The binder, an antibody Fv, covered a basic helix and a partly hydrophobic set of strands and loops on a LytTR family DNA-binding domain-containing protein from Ligilactobacillus animalis. All structures and effects described here were model predictions, and none was tested experimentally.

Target sequence: MISLNSQAGKVYAITEHGSYQIKKKLYEVAELLSPDFVKISRSEFVNLNYLDHLELTVQGTIALKLKNGTTTFVARRCVKNLKERLGI

Starting Fv: VH: EVKLVESGGGLVKLGGSLKLSCAASGFDFDIYAMSWVRQTPEKRLELVAAIDLILNIPYYPDTVKGLFTISRDNAKNTLYLQMSRLKSEDTALYYCTRYDYDIEDDEESDYWGQGTSVTVSS VL: DIVLTQSTSSLSASLGDRVTITCRASQDISNYLSWYQQRPDGTVKLLIYYASKLASGVPSRFSGSGSGTDYSLTITNLEQEDIATYFCQQRPRYLPYTFGGGTKLEIK

A model of the two together, with the target as the first chain:
């Protein structure tokens, strides 16, 4: 599993084989995630094993480029923990 | 509340050097990008340096590249601007700024200090 | 670099008036346009971002509009505290960001 997110009250697991809806609440699924996952917003968790690289904007926004070619963004409140997890 | 206080300005001779400081408080300094913006005597505003929040990668416009150095000390919550080989066109009021975009709340903020004055005399 | 032109450098208005300040970009900036207030004491505050979004704590009498290359800031019900110089700024996704020349607003 590459990432876990919530959109319009529905929870999705993003995998190498596609996107799958999970009929559970985000917090319930998040409790089962391996330590490799990090929260990047109130609605999204990402597996750090699938992180390809970071892109930084002058606006102070961190973009995560994932190995499946997708891009997601880190919420302000999650930046400190992400920096700690990455050792930066 | 977010507070930015610049210091270190003053009168300096042509070709001289000066180091500006910006003391930051009221926020978690090491997770924000920071910038220096100057206002010339003609009242024009110009970005002169920026530093990112991850690897402290600096940006400089061509007008000051190789002459100014931005740096930060996260332990002291302080931003710096080292200026070298100062020219008359570097005379300005220098502001420390913290720009942020919170993508989760779709909200921008930008905080500016009061500025510190630099005068380059011939 | 992107040049921002504020064609009016100074304007005078009465309390309670509606005023409009314009900013033209040298190229399409896709609503990445902000407005700043610089008070006479030098205090600088963000008013509007992304052409029309009101910054936190800014009175609703301030509004922004425009698209492409042409943008404006409108102040309704002008108050004494609105005496300031107003700057537009373009802030693309990547540096450098640049400022307009400013418009000084005075109350007569």
């Amino acid at each position: 599993m590459i990432s876990l997110n919530s959109q319009a009250g529905k929870v999705y697991a993003i995998t190498e084989h596609g996107s799958y809806q999970i009929k559970k609440k985000l917090y319930e699924v998040a409790e089962l995630l391996s330590p490799d996952f990090v929260k990047i917003s109130r609605s999204e968790f990402v597996n750090l094993n699938y992180l390809d690289h970071l892109e930084l904007t002058v606006q102070g926004t961190i973009a995560l480029k994932l190995k499946n070619g997708t891009t997601t963004f880190v919420a302000r409140r999650c930046v400190k923990n992400l920096k700690e997890r990455l050792g930066i | 509340e977010v507070k930015l206080v610049e210091s270190g300005g003053g009168l300096v001779k042509l070709g001289g050097s000066l180091k500006l400081s910006c003391a930051a408080s009221g926020f978690d300094f090491d997770i924000y990008a920071m910038s220096w913006v100057r206002q010339t005597p003609e009242k024009r505003l110009e970005l002169v340096a920026a530093i990112d929040l991850i690897l402290n990668i600096p940006y400089y416009p061509d007008t000051v590249k190789g002459l100014f150095t931005i740096s930060r000390d996260n332990a002291k919550n302080t931003l710096y601007l080292q200026m070298s080989r100062l020219k008359s066109e570097d005379t300005a009021l220098y502001y420390c700024t913290r720009y942020d975009y919170d993508i989760e709340d779709d909200e921008e903020s930008d905080y500016w200090g009061q500025g510190t004055s630099v005068t380059v005399s011939s | 670099d992107i040049v921002l032109t504020q064609s009016t450098s100074s304007l005078s208005a009465s309390l309670g008036d509606r005023v409009t300040i314009t900013c033209r970009a040298s190229q399409d900036i896709s609503n990445y346009l902000s407005w700043y207030q610089q008070r006479p004491d030098g205090t600088v505050k963000l008013l509007i971002y992304y052409a029309s979004k009101l910054a936190s704590g800014v009175p609703s009498r301030f509004s922004g509009s425009g698209s492409g290359t042409d943008y404006s800031l409108t102040i309704t019900n002008l108050e004494q505290e609105d005496i300031a110089t107003y700057f537009c700024q373009q802030r693309p996704r990547y540096l450098p960001y640049t400022f307009g020349g400013g418009t000084k607003l005075e109350i007569k």

Residues were numbered sequentially along each chain. Initially, CDR-H1 lay against target helix residues R76, V79, K80 and K83, and CDR-H2 against target L56, I62 and I88. Acidic CDR-H3 paired with target R42, R76 and R77, while CDR-L3 touched target T57 and Q59. Each mutant was built on and compared with the template, the best design so far.

## Mutant 1

Introduced into this binder, VH Y99L with Y101T was a predicted setback for binding. VH Y99 had packed against target Q59, whereas leucine only grazed V58 and Q59. VH T101 added a backbone hydrogen bond to target Q59, but VH D105 lost its salt bridge to target R42. These losses perhaps outweighed the new bond.

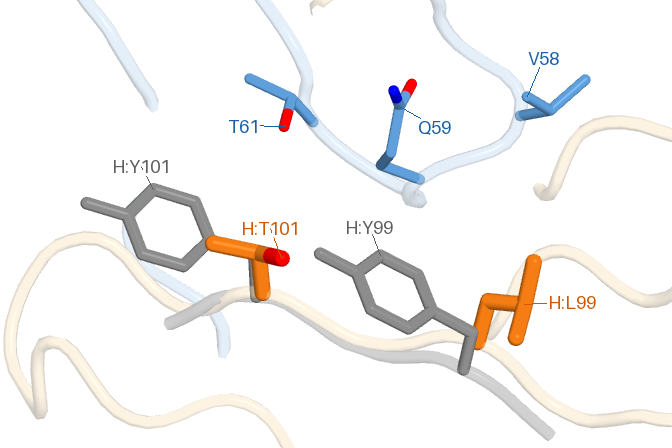
VH Y99L and Y101T near target V58, Q59 and T61, with old side chains gray, new ones orange and target residues blue. The close-ups each come from a single predicted structure, whose polar contacts are dashed; only those that persist from model to model count as bonds in the text.

## Mutant 2

VH D52M with D100Y seemed to diminish predicted affinity. VH M52 extended its packing from target L56 to T57 and V58. VH Y100 still touched target R76 but could not keep the aspartate's salt bridge, a plausible cost. Backbone hydrogen bonds to target K83 also disappeared, although VH D30 gained a salt bridge there.

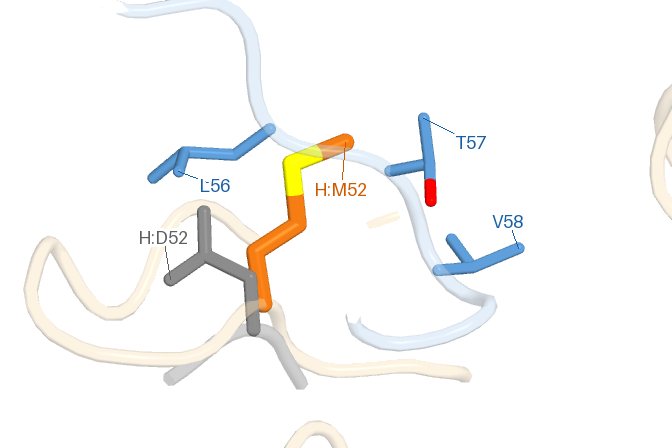
VH D52M beside target L56, T57 and V58.

## Mutant 3

VH Y32R with Y101F amounted to a large loss for computed binding, and no reliable pose emerged. VH Y32 had packed against target R76, where another arginine might be repelled. VH Y101 had made no stable contact, but its role could not be separated.

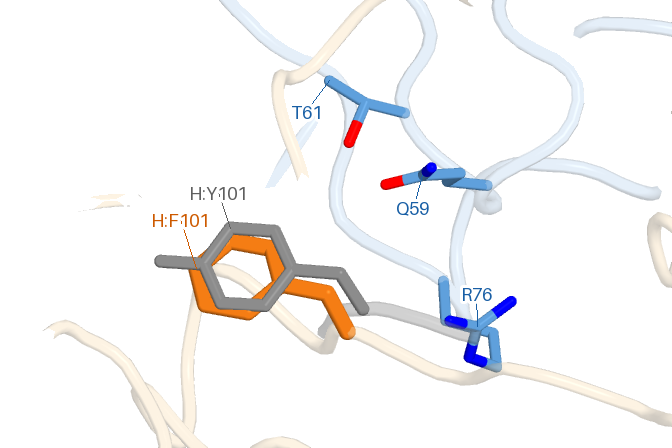
VH Y101F with target Q59, T61 and R76.

## Mutant 4

In this binder, VH D102N with E104F was a major predicted setback, leaving the placement uncertain. VH D102 had lacked persistent contacts, but VH E104 had formed salt bridges with target R42 and R77 and a hydrogen bond to the R42 backbone. Phenylalanine offered no charge for this basic site.

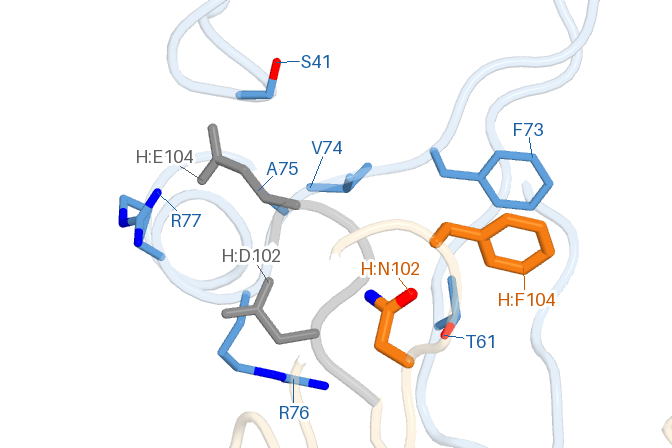
VH D102N and E104F, overlaid on the template pose, with target S41, A75, R76 and R77.

## Mutant 5

VH L53D with I54V appeared to lower modelled affinity. VH D53 gained a salt bridge to target R76 but gave up leucine's packing on G60 and I62. The shorter VH V54 retained target I62 and I88 while losing L56 and K83. Nonpolar coverage apparently mattered more here than another charge pair.

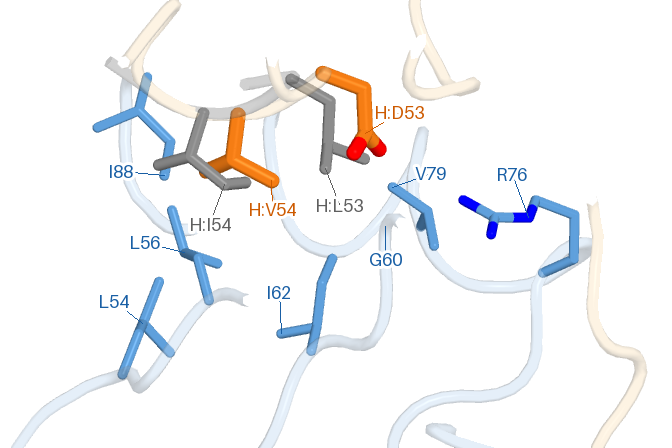
VH L53D and I54V among target L56, I62, R76 and I88.

## Mutant 6

VH Y99T with D100Q registered as a large loss for predicted binding, without a dependable pose. The mutations removed both the ring resting on target Q59 and the charge paired with target R76; either could have been responsible.

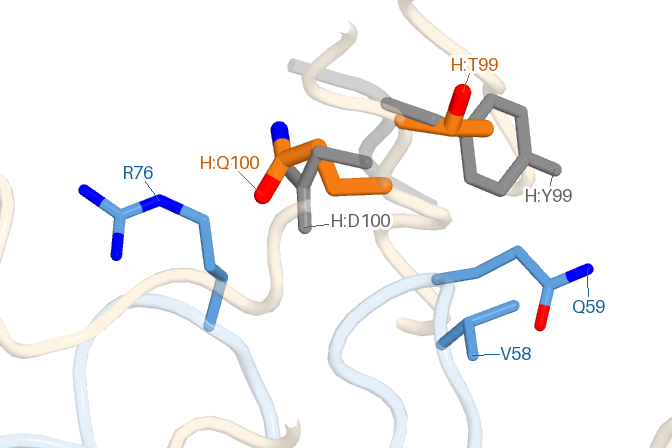
VH Y99T and D100Q near target V58, Q59 and R76.

## Mutant 7

Placed in the template, VH I31E with Y101V was a severe setback for computed binding. The complex could not be modelled with confidence. VH I31 had packed on target R76, V79 and K80, so glutamate may have suited the nonpolar parts of this helix poorly, despite the positive charges. The loss of the VH Y101 ring might also have contributed.

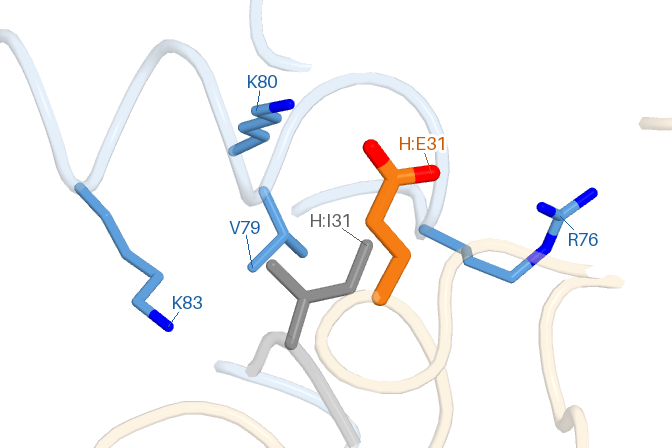
VH I31E against target R76, V79, K80 and K83.

## Mutant 8

VH D52F with D102H seemed to diminish predicted affinity sharply, and no convincing pose remained. VH D52 had touched target L56, where a rigid ring might not fit; VH D102 had lacked a stable partner. The template contacts alone did not explain so large a drop.

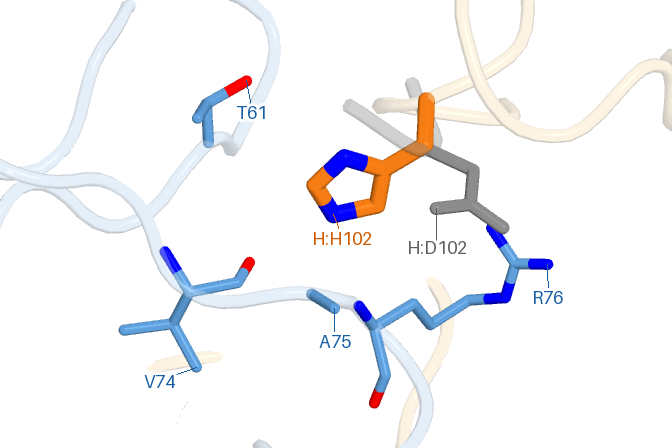
VH D102H near target T61, V74, A75 and R76.

## Mutant 9

By the model's account, VH D100A with E104N was a large loss for binding, with the pose unresolved. Neutralizing both residues removed the charges that had paired with target R76, R42 and R77, probably depriving CDR-H3 of its main anchors.

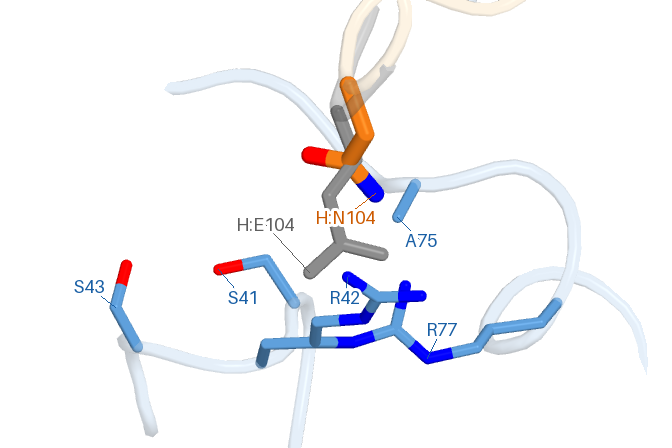
VH E104N with target S41, R42, A75 and R77.

## Mutant 10

Introduced together, VH D30A and E104Y were a major predicted setback and gave no trustworthy pose. VH D30 had bonded to target K83 through its backbone, which alanine could in principle preserve. The likelier cause was losing the VH E104 charge beside target R42 and R77.

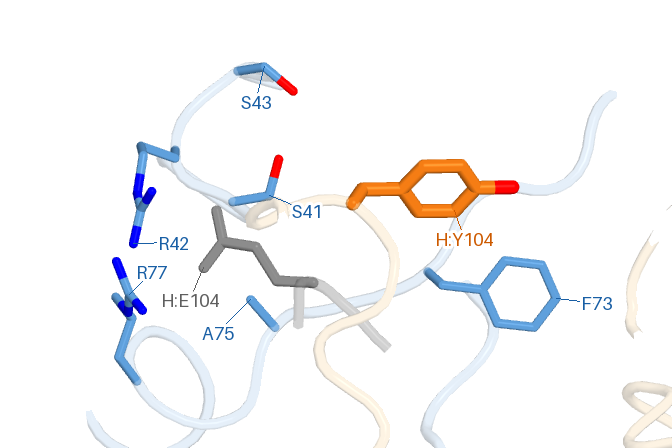
VH E104Y with target S41, R42, F73 and R77.

## Mutant 11

VH Y32L with E104D appeared to reduce modelled affinity greatly, again leaving the pose uncertain. Aspartate kept the charge but may have been too short to span target R42 and R77. However, leucine simultaneously replaced the ring against target R76, so length was not isolated.

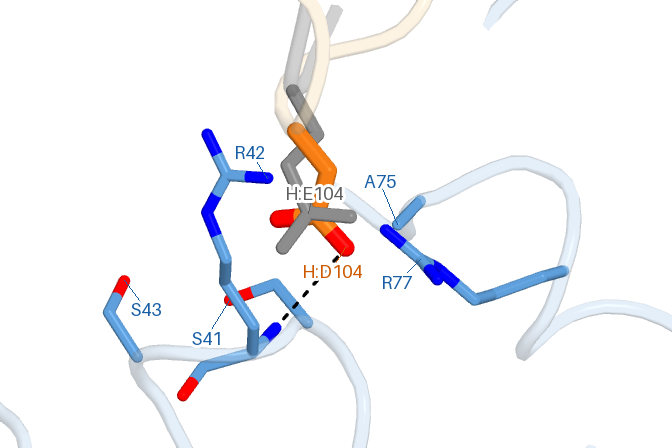
VH E104D with target S41, R42, A75 and R77.

## Mutant 12

VH D110S with VL Y94P represented a gain for predicted binding and became the template. Neither new residue contacted the target steadily, and VL Y94's packing on target T57 was lost. Elsewhere, VH L53, I54 and Y101 gained target L56, L54 and Q59, respectively, while CDR-H2 relinquished packing on target G60, K83 and I88. The benefit was probably indirect, perhaps through loop shape.

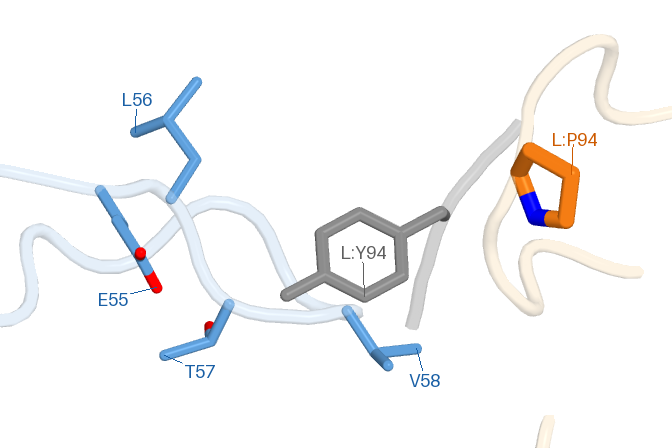
VL Y94P near target E55, L56, T57 and V58.

## Mutant 13

In the new template, VH L53W with D102T was a large setback for computed binding, with no credible pose. VH L53 had fitted against target L56 and I62, where tryptophan was possibly too bulky. VH D102 had by then packed on target R76, and threonine removed a complementary charge.

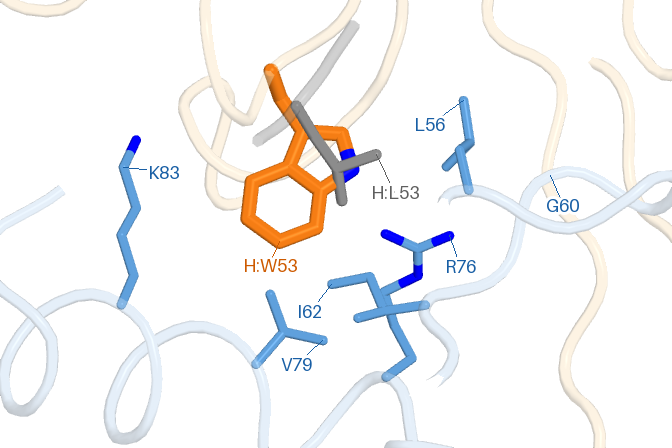
VH L53W among target L56, I62, R76 and K83.

## Mutant 14

VH D30N with VL P92V seemed to enhance predicted affinity, and both were carried forward. VH N30 kept the backbone hydrogen bond to target K83, suggesting that its charge was dispensable. VL V92 lost proline's marginal contact with target V58, but neighboring VL R93 gained packing on target L56 and a hydrogen bond to the T57 backbone. Removing the proline may have let CDR-L3 adjust.

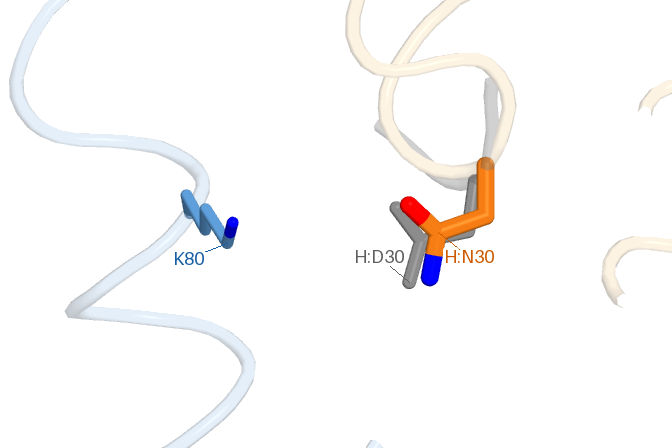
VH D30N beside target K80.

## Mutant 15

VH D28S with I54E amounted to a large loss for modelled binding. Serine forfeited VH D28's salt bridge to target K80. VH E54 hydrogen-bonded to the target L56 backbone but lost isoleucine's packing on L54 and I62, and VH L53 also left target I62. A charge probably suited this hydrophobic patch poorly, although both mutations cost contacts.

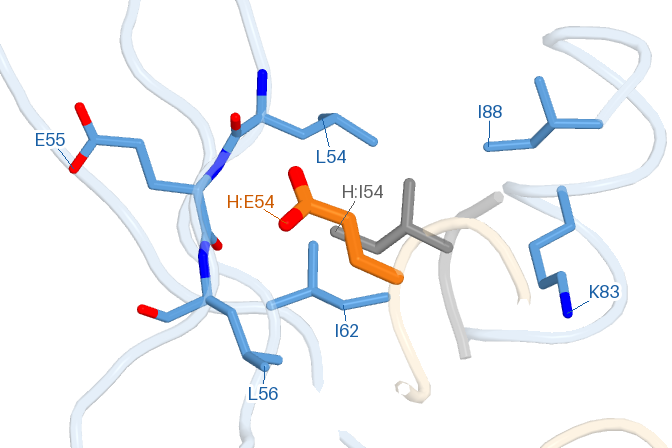
VH I54E among target L54, L56, I62 and I88.

## Mutant 16

Introduced into this binder, VL P96Q with Y97L was a predicted improvement and gave the next template. Neither position held a steady target contact before or after. VL P94 and L95 now packed on target L56 in place of VL R93, and VH D102 gained a hydrogen bond to the target R76 backbone. Hydrogen bonds from VL R93 and VH E108 were lost. A reshaped CDR-L3 may have presented a better nonpolar surface.

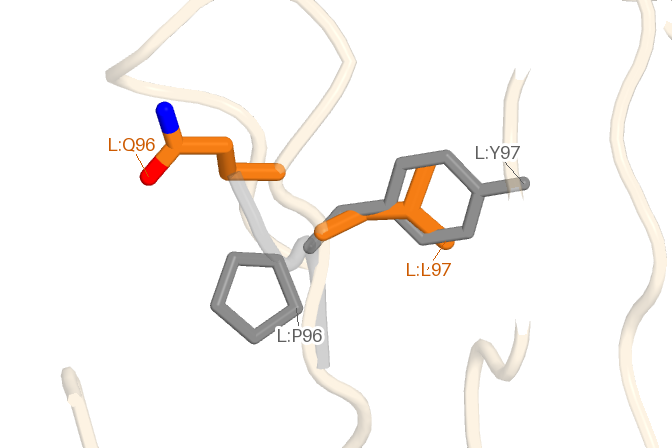
VL P96Q and Y97L, with no target residue close enough to be drawn.

## Mutant 17

VH I31Y with VL Y32F seemed to leave predicted affinity intact, and the template was retained. VH Y31 kept the backbone bond to target R76, traded packing on V79 for K83, and added a hydrogen bond to E84. VL F32 packed on target V58 as tyrosine had, suggesting little need for the hydroxyl.

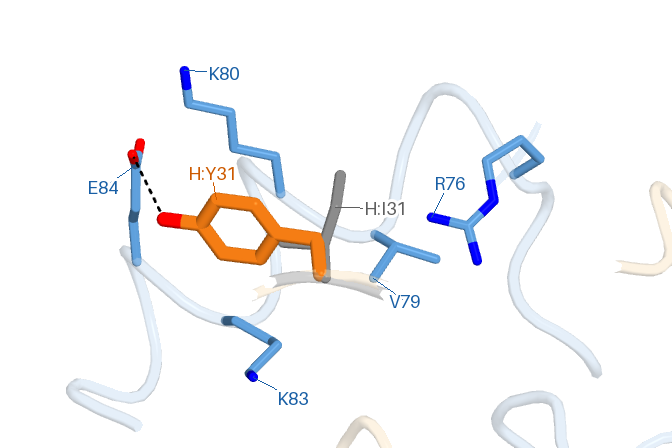
VH I31Y along target R76, V79, K80, K83 and E84.

## Mutant 18

VH L55G with VL R93Q registered as a loss for computed binding. Glycine abolished VH L55's packing on target I88, and VL Q93 lost a faint contact with target V58. The pose shifted, bringing VH A33 onto target V58 and Q59 but breaking the salt bridge between VH D28 and target K80. VH L55 may have helped hold the binder in register.

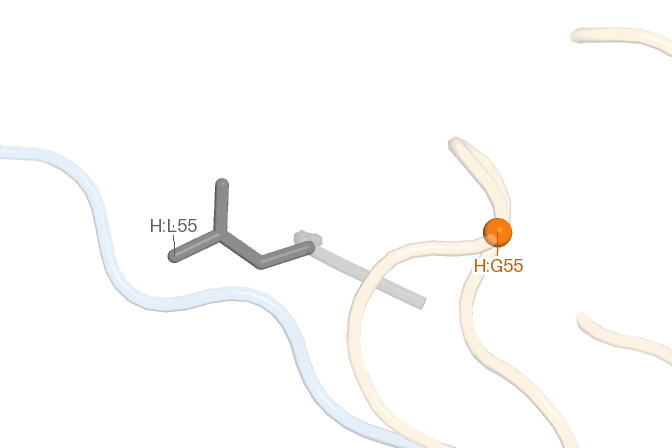
VH L55G, with the template overlaid on the new pose and no target residue near enough to be drawn.

## Final design and target preferences

The best design was mutant 16, carrying VH D30N and D110S and VL P92V, Y94P, P96Q and Y97L. It was predicted to bind far better than the starting Fv, with a confidently modelled interface.

Final Fv: VH: EVKLVESGGGLVKLGGSLKLSCAASGFDFNIYAMSWVRQTPEKRLELVAAIDLILNIPYYPDTVKGLFTISRDNAKNTLYLQMSRLKSEDTALYYCTRYDYDIEDDEESSYWGQGTSVTVSS VL: DIVLTQSTSSLSASLGDRVTITCRASQDISNYLSWYQQRPDGTVKLLIYYASKLASGVPSRFSGSGSGTDYSLTITNLEQEDIATYFCQQRVRPLQLTFGGGTKLEIK

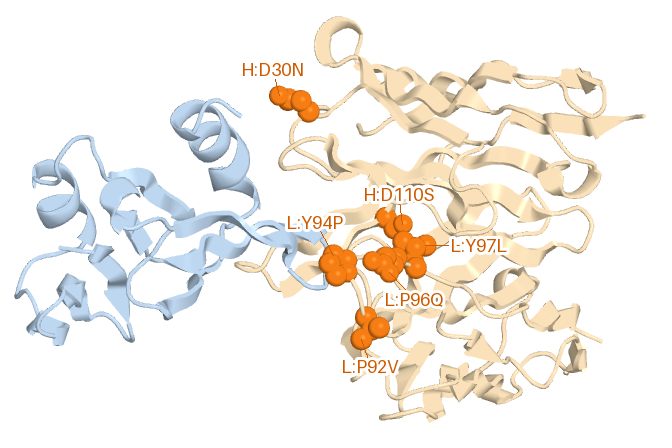
The final complex, with the target pale blue, the binder pale orange and side chains differing from the start as orange spheres.

Because mutations were paired, individual contributions remained inferences. The predictions favored acidic side chains facing the target's basic residues: VH E104 at R42 and R77, VH D105 at R42, VH D100 at R76 and VH D28 at K80. Target L54, L56, I62 and I88 were best covered by the aliphatic VH L53, I54 and L55, with VL P94 and L95 joining at L56. Tyrosines suited VH 99 and 101 at target Q59 and VH 32 at target R76, while VH 31 accepted isoleucine or tyrosine against the helix.

The predictions argued against neutralizing VH D100, neutralizing or shortening VH E104, and placing charges, bulky rings or smaller residues in the hydrophobic CDR-H2 patch. They favored preserving these anchors while varying peripheral positions, particularly in CDR-L3, which was altered in every improved mutant.